Nanobody replacements against Solenopsis venom allergen 2

The target is venom allergen 2 from Solenopsis: MKSFVLATCLLGFAQIIYADNKELKIIRKDVAECLRTLPKCGNQPDDPLARVDVWHCAMAKRGVYDNPDPAVIKERSMKMCTKIITDPANVENCKKVASRCVDRETQGPKSNRQKAVNIIGCALRAGVAETTVLARKK

The starting nanobody, numbered sequentially along the chain: EVQLVESGGGLVQAGGSLRLSCAASGSNYRFGLLRWYRQAPGKQRELVASISIGGLTFYVDSVKGRFTISRDNAENTLYLQMNSLKPEDTAVYYCWDLPARYGTPAYWGQGTQVTVSS

Predicted structure:
Amino acid sequence: MKSFVLATCLLGFAQIIYADNKELKIIRKDVAECLRTLPKCGNQPDDPLARVDVWHCAMAKRGVYDNPDPAVIKERSMKMCTKIITDPANVENCKKVASRCVDRETQGPKSNRQKAVNIIGCALRAGVAETTVLARKK
Amino acid sequence: EVQLVESGGGLVQAGGSLRLSCAASGSNYRFGLLRWYRQAPGKQRELVASISIGGLTFYVDSVKGRFTISRDNAENTLYLQMNSLKPEDTAVYYCWDLPARYGTPAYWGQGTQVTVSS
């Protein structure tokens, strides 16, 4: 009888779709505007979601770095994970990566802008962009 | 200064296999986020697969189950094992790296030709 159905009881579905179509449209628009306004380099891939500068620009437009307090950056970064990723395991990984990257990249005397760029670089190297619905094109 | 060099390309019949390698020519270089791209004649360069610094992999749907991306951090080498090759896999294959060292620009490899005959 103990079928492990991950439906939360008779309460129906606690399984929340973590990506919001409305929020995704806004973020896609921000990525497109960032791509249009940022300088192009010959070493850049055609895929804008591999670019640290594009992600930094888009996340800054969403206010992720408006408050330089690492705790606030971490909270806002984790919230962004729920907006751009649908798979629950990938959302949790994104939150873990965001927490680790904020803790690591906000140490020391770097400017707040450089810290934000470094946080994005850390997350990209961990493969978070690959898990977002923004990377799926099919 | 840093050069990424692909090897292992060539001519193979449909259904065959090839293994591509990508190595950095510099000695103090560490791979970060690694990708394989390909460009068929007259087409735009497209992503094929990626592998994160921690080993998380991603594949485009057209190659899932046929291609395997892997990395050897000790040898500083990226691989793409390509099985069940089809004529539509014919392209120049490029490795790309966003290096582990922060502040270092991304680098492209020079490309290696893969030709799959029917």

All structures and binding effects here are model predictions, and experiments might show otherwise.

The R35→S/L56→Q design is predicted to bind far more weakly than the starting nanobody, which remains the running best. R35, in CDR1, forms salt bridges with the target's D47 and E130, while L56, in CDR2, only grazes its A126. The variant has no reliable pose. Losing the charge between those acids is the likelier cause, though the replacements are not tested separately.

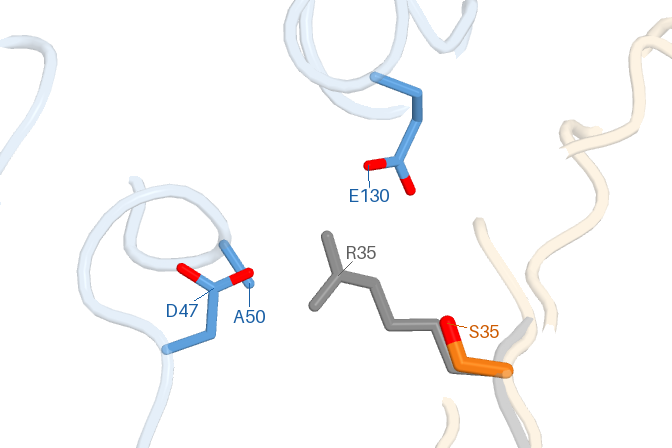
R35→S laid onto the earlier pose near target D47, A50 and E130, with the old side chain gray, the new orange and target residues blue. Dashes in these pictures mark polar contacts in a single prediction; some don't hold up in repeat predictions, and the text doesn't count them.

Relative to the running best, S50→T/Y102→K strengthens the predicted association, and both replacements are kept. In CDR2, T50 preserves serine's hydrogen bond to target E130. In CDR3, Y102 lay against the target's N118 and R125; lysine retains N118 and adds a salt bridge to E105, despite the target's like-charged K110 nearby. That bridge may explain the gain, but T50 could contribute, as could new packing of the binder's F58 on target T131.

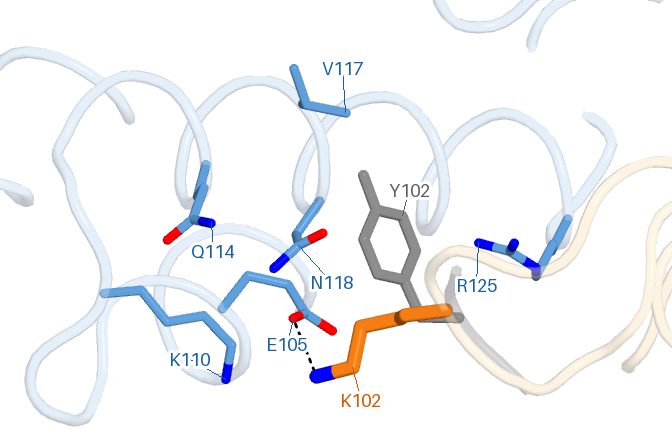
Y102→K among target E105, K110, Q114, V117, N118 and R125.

The modelled effect of L56→F is a less stable complex, so leucine stays. The ring reaches target G127 and T131, but the binder's F58 loses T131, suggesting that one aromatic merely displaces the other.

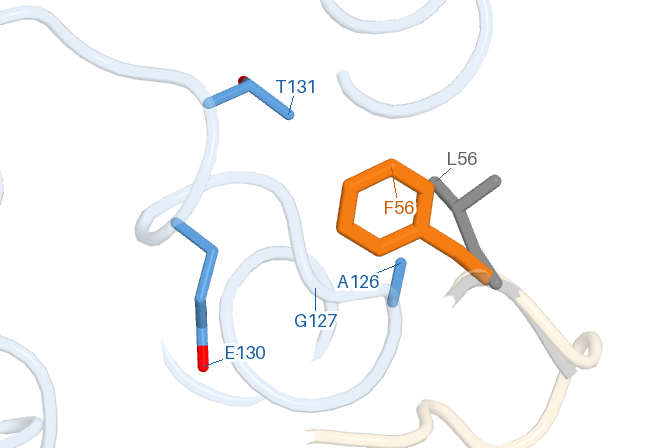
L56→F near target A126, G127, E130 and T131, with the old binder laid onto the new pose.

The T50→S/A106→D design should bind less tightly than the running best, and is dropped. Serine still bonds to target E130. In CDR3, A106 had a backbone hydrogen bond to target N43, whereas aspartate only brushes Q44. Either that lost bond or threonine's missing methyl could be responsible.

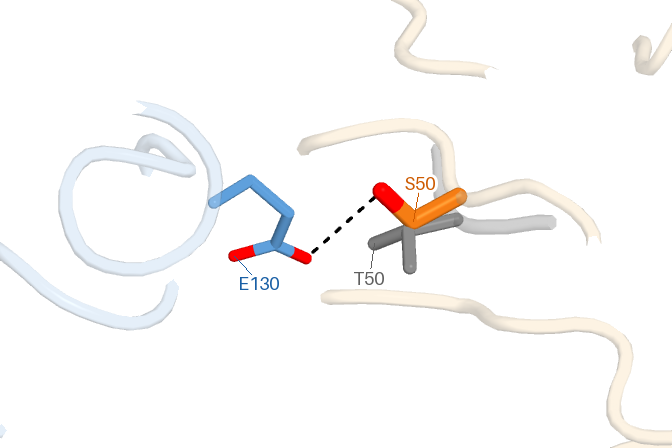
T50→S beside target E130.

Carrying P99→W, the binder falls far below the running best in predicted binding. The backbone of this CDR3 proline hydrogen-bonds to target R125. Tryptophan rests against R125 without that bond, the pose shifts, and the binder's K102 loses its bridge to target E105. The bulky, less constrained residue probably reshapes the loop, and proline is retained.

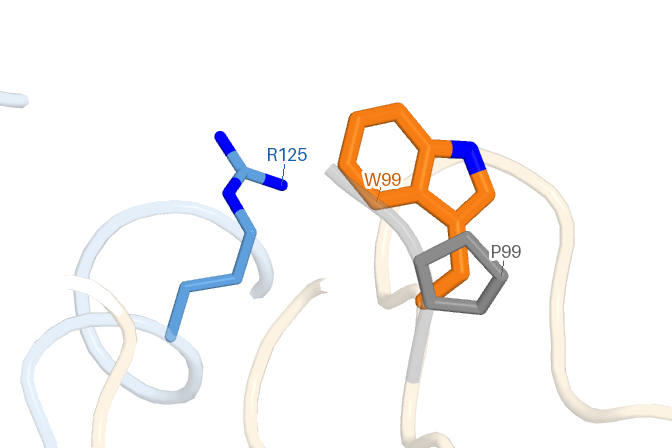
P99→W beside target R125.

All told, the L56→R design is expected to bind more strongly, and it becomes the running best. Leucine only skimmed the target's N93 and A126, while arginine hydrogen-bonds to its N90. A long polar side chain seems to suit this edge of the site.

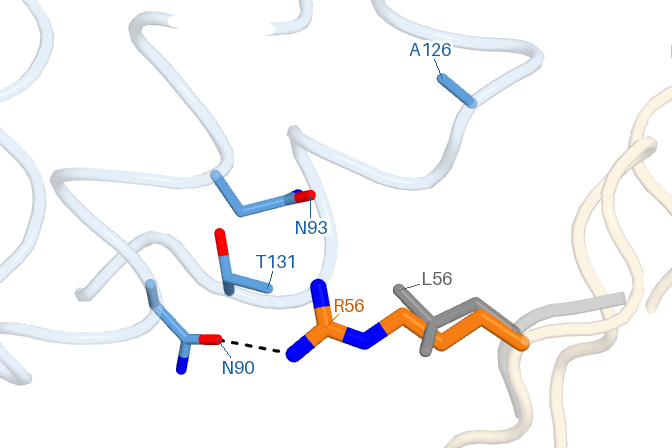
L56→R near target N90, N93, A126 and T131.

Compared with the running best, R101→G weakens the computed association and is set aside. This CDR3 arginine hardly meets target R125, whereas glycine makes a backbone hydrogen bond to it, and the binder's framework W108 gains target P45. These contacts do not explain the decline.

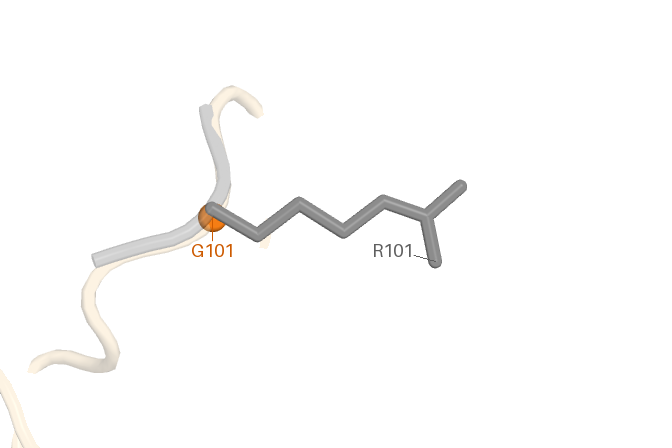
R101→G, with no target residue close enough to be drawn.

In the prediction, R35→Y/P99→T greatly destabilizes the complex, and neither is kept. No dependable pose emerges. Tyrosine cannot replace arginine's salt bridges to target D47 and E130, and threonine lacks proline's constraint on the backbone that bonds to target R125. Either change might suffice.

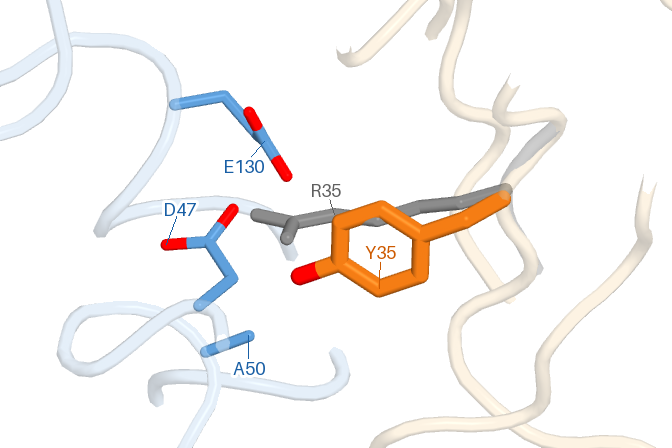
R35→Y laid onto the earlier pose near target D47, A50 and E130.

The P99→Y design should bind much less tightly than the running best, so proline stays. Tyrosine keeps the backbone bond to target R125 and adds packing on A50, V52, L124 and R125. However, the pose moves, and the binder's framework Y37 loses its hydrogen bond to target D47. As with tryptophan, the ring apparently fits only by disturbing the wider interface.

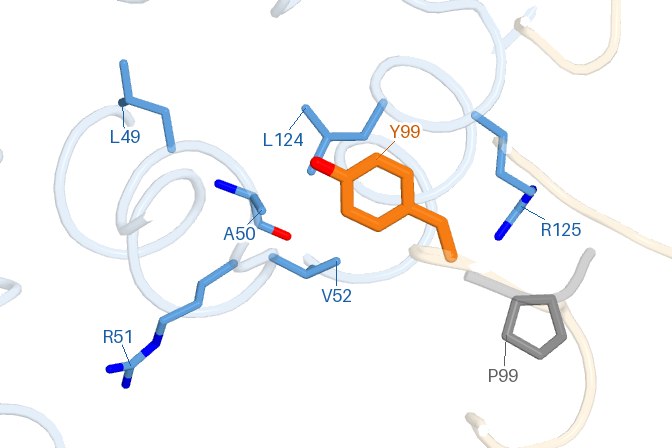
P99→Y near target L49, A50, R51, V52, L124 and R125, with the old binder laid onto the new pose.

With R56→T, the binder underperforms the running best in modelled binding, and arginine remains. The hydrogen bond to target N90 disappears, and threonine finds no lasting contact. Polarity alone seems insufficient without the reach.

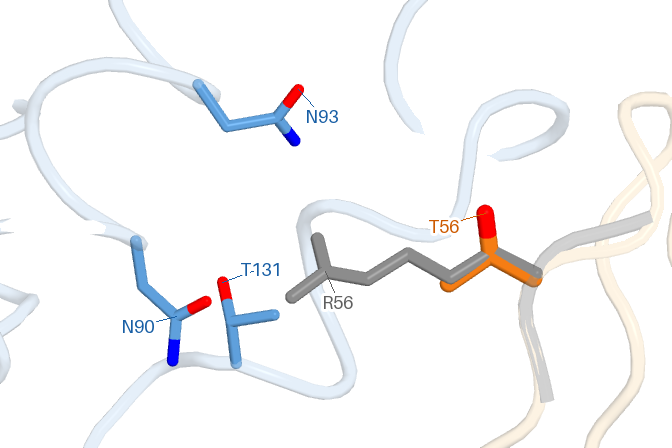
R56→T near target N90, N93 and T131.

Overall, the I53→P design is predicted to bind far more weakly and is discarded. I53, in CDR2, packs against target R125 and pairs with it backbone to backbone. Proline, which has no amide hydrogen to donate, loses that bond and most of the packing. The binder's S52 and F58 also lose target A126 and G127, respectively, suggesting that the pairing helps seat the loop.

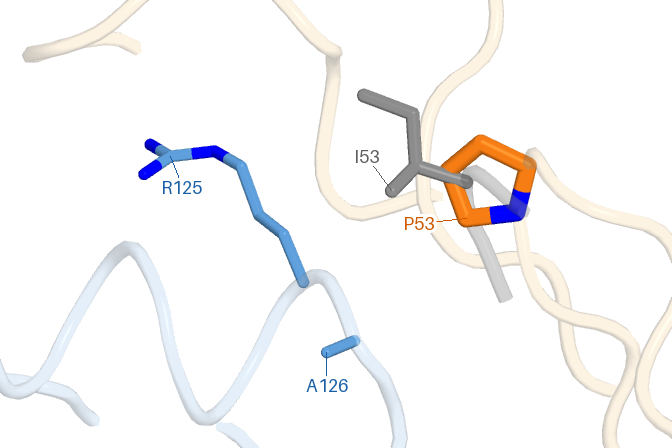
I53→P beside target R125 and A126.

Against the running best, T50→S/S52→G sharply weakens the predicted association, and both are dropped. S50 keeps the bond to target E130, but glycine gives up the close fit of CDR2's S52 against target A126. The binder's F58 also leaves target G127 and T131. A looser loop is plausible, though the blame cannot be divided.

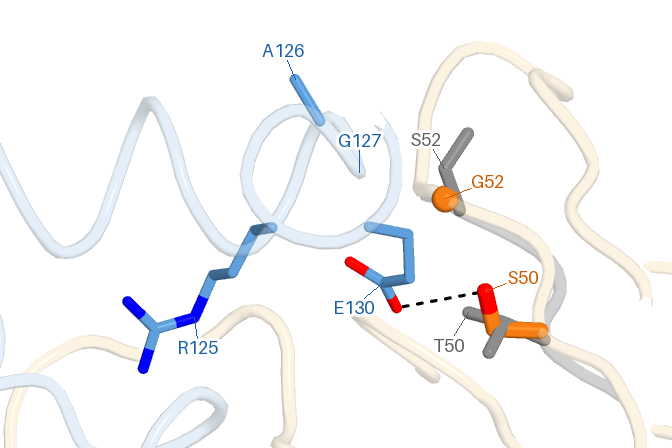
S52→G and T50→S near target R125, A126, G127 and E130.

The computed result of S52→W is a much less stable complex, so serine stays. No credible pose is found. Serine sits directly against target A126, where there is probably no room for an indole.

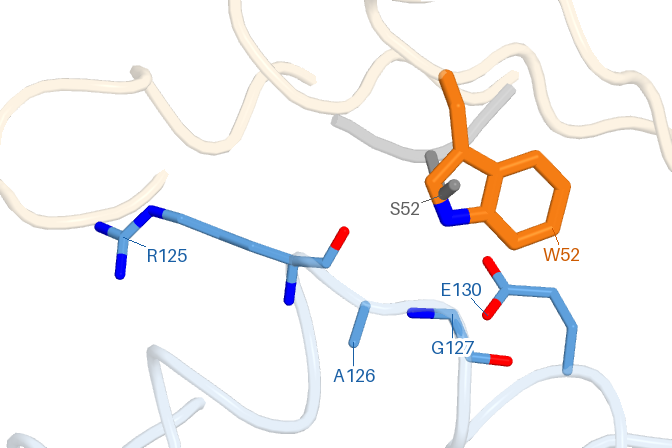
S52→W near target R125, A126, G127 and E130.

The L33→Q/A100→R design is expected to bind far less tightly than the running best, and is not kept. L33, in CDR1, lightly touches the target's L124, R125, G127 and E130, and A100, in CDR3, just reaches R125. The variant has no trustworthy pose. A partly buried amide or an added charge beside R125 could each be costly, but such light contacts cannot settle it.

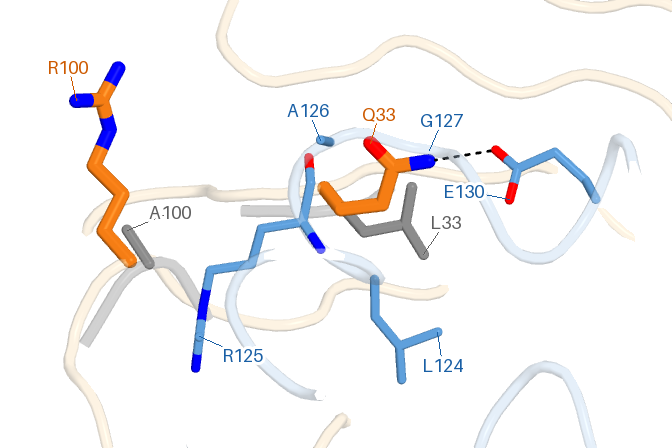
L33→Q and A100→R near target L124, R125, A126, G127 and E130.

Bearing S52→G/F58→I, the binder trails the running best by a wide margin in predicted binding, and is set aside. Glycine loses target A126. F58, in CDR2, spanned the target's G127, E130 and T131, whereas isoleucine reaches only E130. The binder's R35 also loses target D47, and I53 loses target R125. Together, the smaller side chains seem to unseat this face.

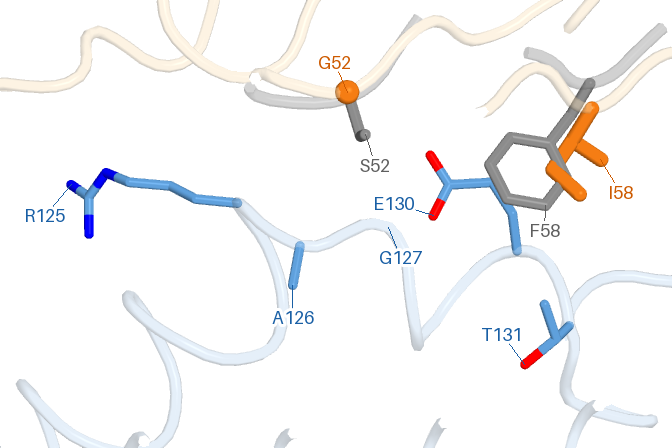
F58→I and S52→G near target R125, A126, G127, E130 and T131.

On balance, the R101→G/P105→T design is predicted to bind more strongly, and it becomes the running best. G101 again makes a backbone bond to target R125. Neither proline nor threonine at CDR3 position 105 holds a target contact, yet the binder's G103 now bonds to R125 through its backbone, T104 meets target V52, and W108 gains target P45. Since R101→G alone fares worse, P105→T makes the difference in this pairing, perhaps by letting the loop settle. It is not tested by itself.

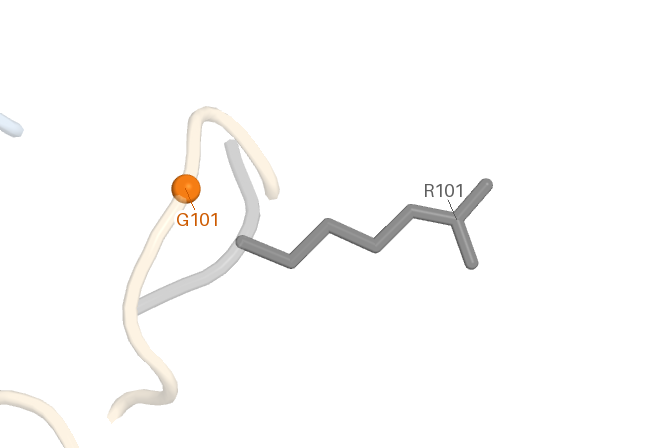
R101→G, without target residues because none lies close enough.

Relative to the running best, R35→M/I53→L greatly weakens the modelled association, and neither is adopted. Methionine lies against the target's L49 and A50 but forfeits the salt bridges to D47 and E130. Leucine keeps the backbone pairing with target R125 but loses the packing, and the binder's F58 slips off target G127 and T131. The lost charge is a likely cause, although R35 is never replaced alone.

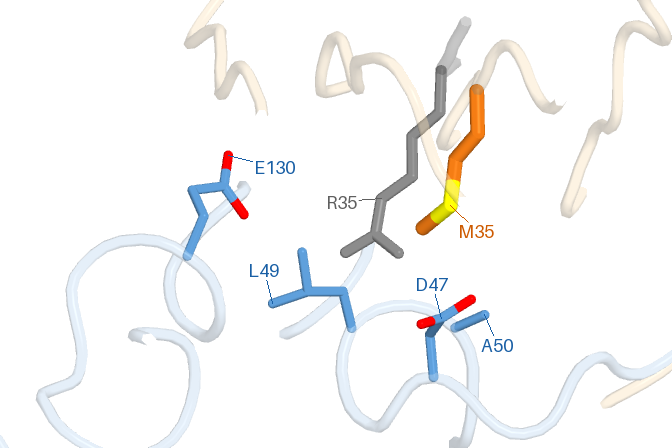
R35→M near target D47, L49, A50 and E130.

The overall best design carries S50→T/L56→R/R101→G/Y102→K/P105→T. It has a confidently modelled interface and is predicted to bind far better than the start: EVQLVESGGGLVQAGGSLRLSCAASGSNYRFGLLRWYRQAPGKQRELVATISIGGRTFYVDSVKGRFTISRDNAENTLYLQMNSLKPEDTAVYYCWDLPAGKGTTAYWGQGTQVTVSS

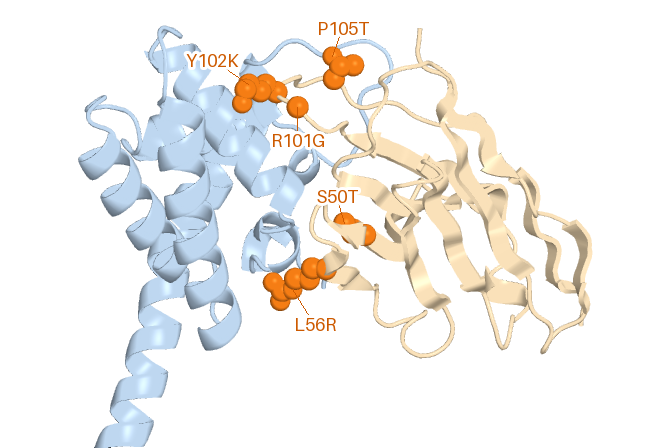
The final complex, with the target pale blue, the binder pale orange and side chains that differ from the start as orange spheres.

The predictions favor a binder that answers the target's acids and holds its R125 largely through backbone hydrogen bonds. On the binder, that means arginine at 35 for target D47 and E130, supported by hydroxyls at 37 and 50, and lysine at 102 for target E105. Around target R125, they favor isoleucine at 53, proline at 99, and glycines at 101 and 103, with G101 helping only alongside T105.

CDR2 does best with a small serine at 52 against target A126, a long hydrogen-bond donor at 56 for target N90, and an aromatic at 58 across target G127, E130 and T131. The binder's L33, W96, L98 and W108 supply further packing, though their separate contributions are untested.

The predictions disfavor large rings at binder positions 52, 56 and 99, proline at 53, and every combination tried that removes R35 or puts glycine at 52. Extra local packing does not appear to repay disturbing the surrounding interface.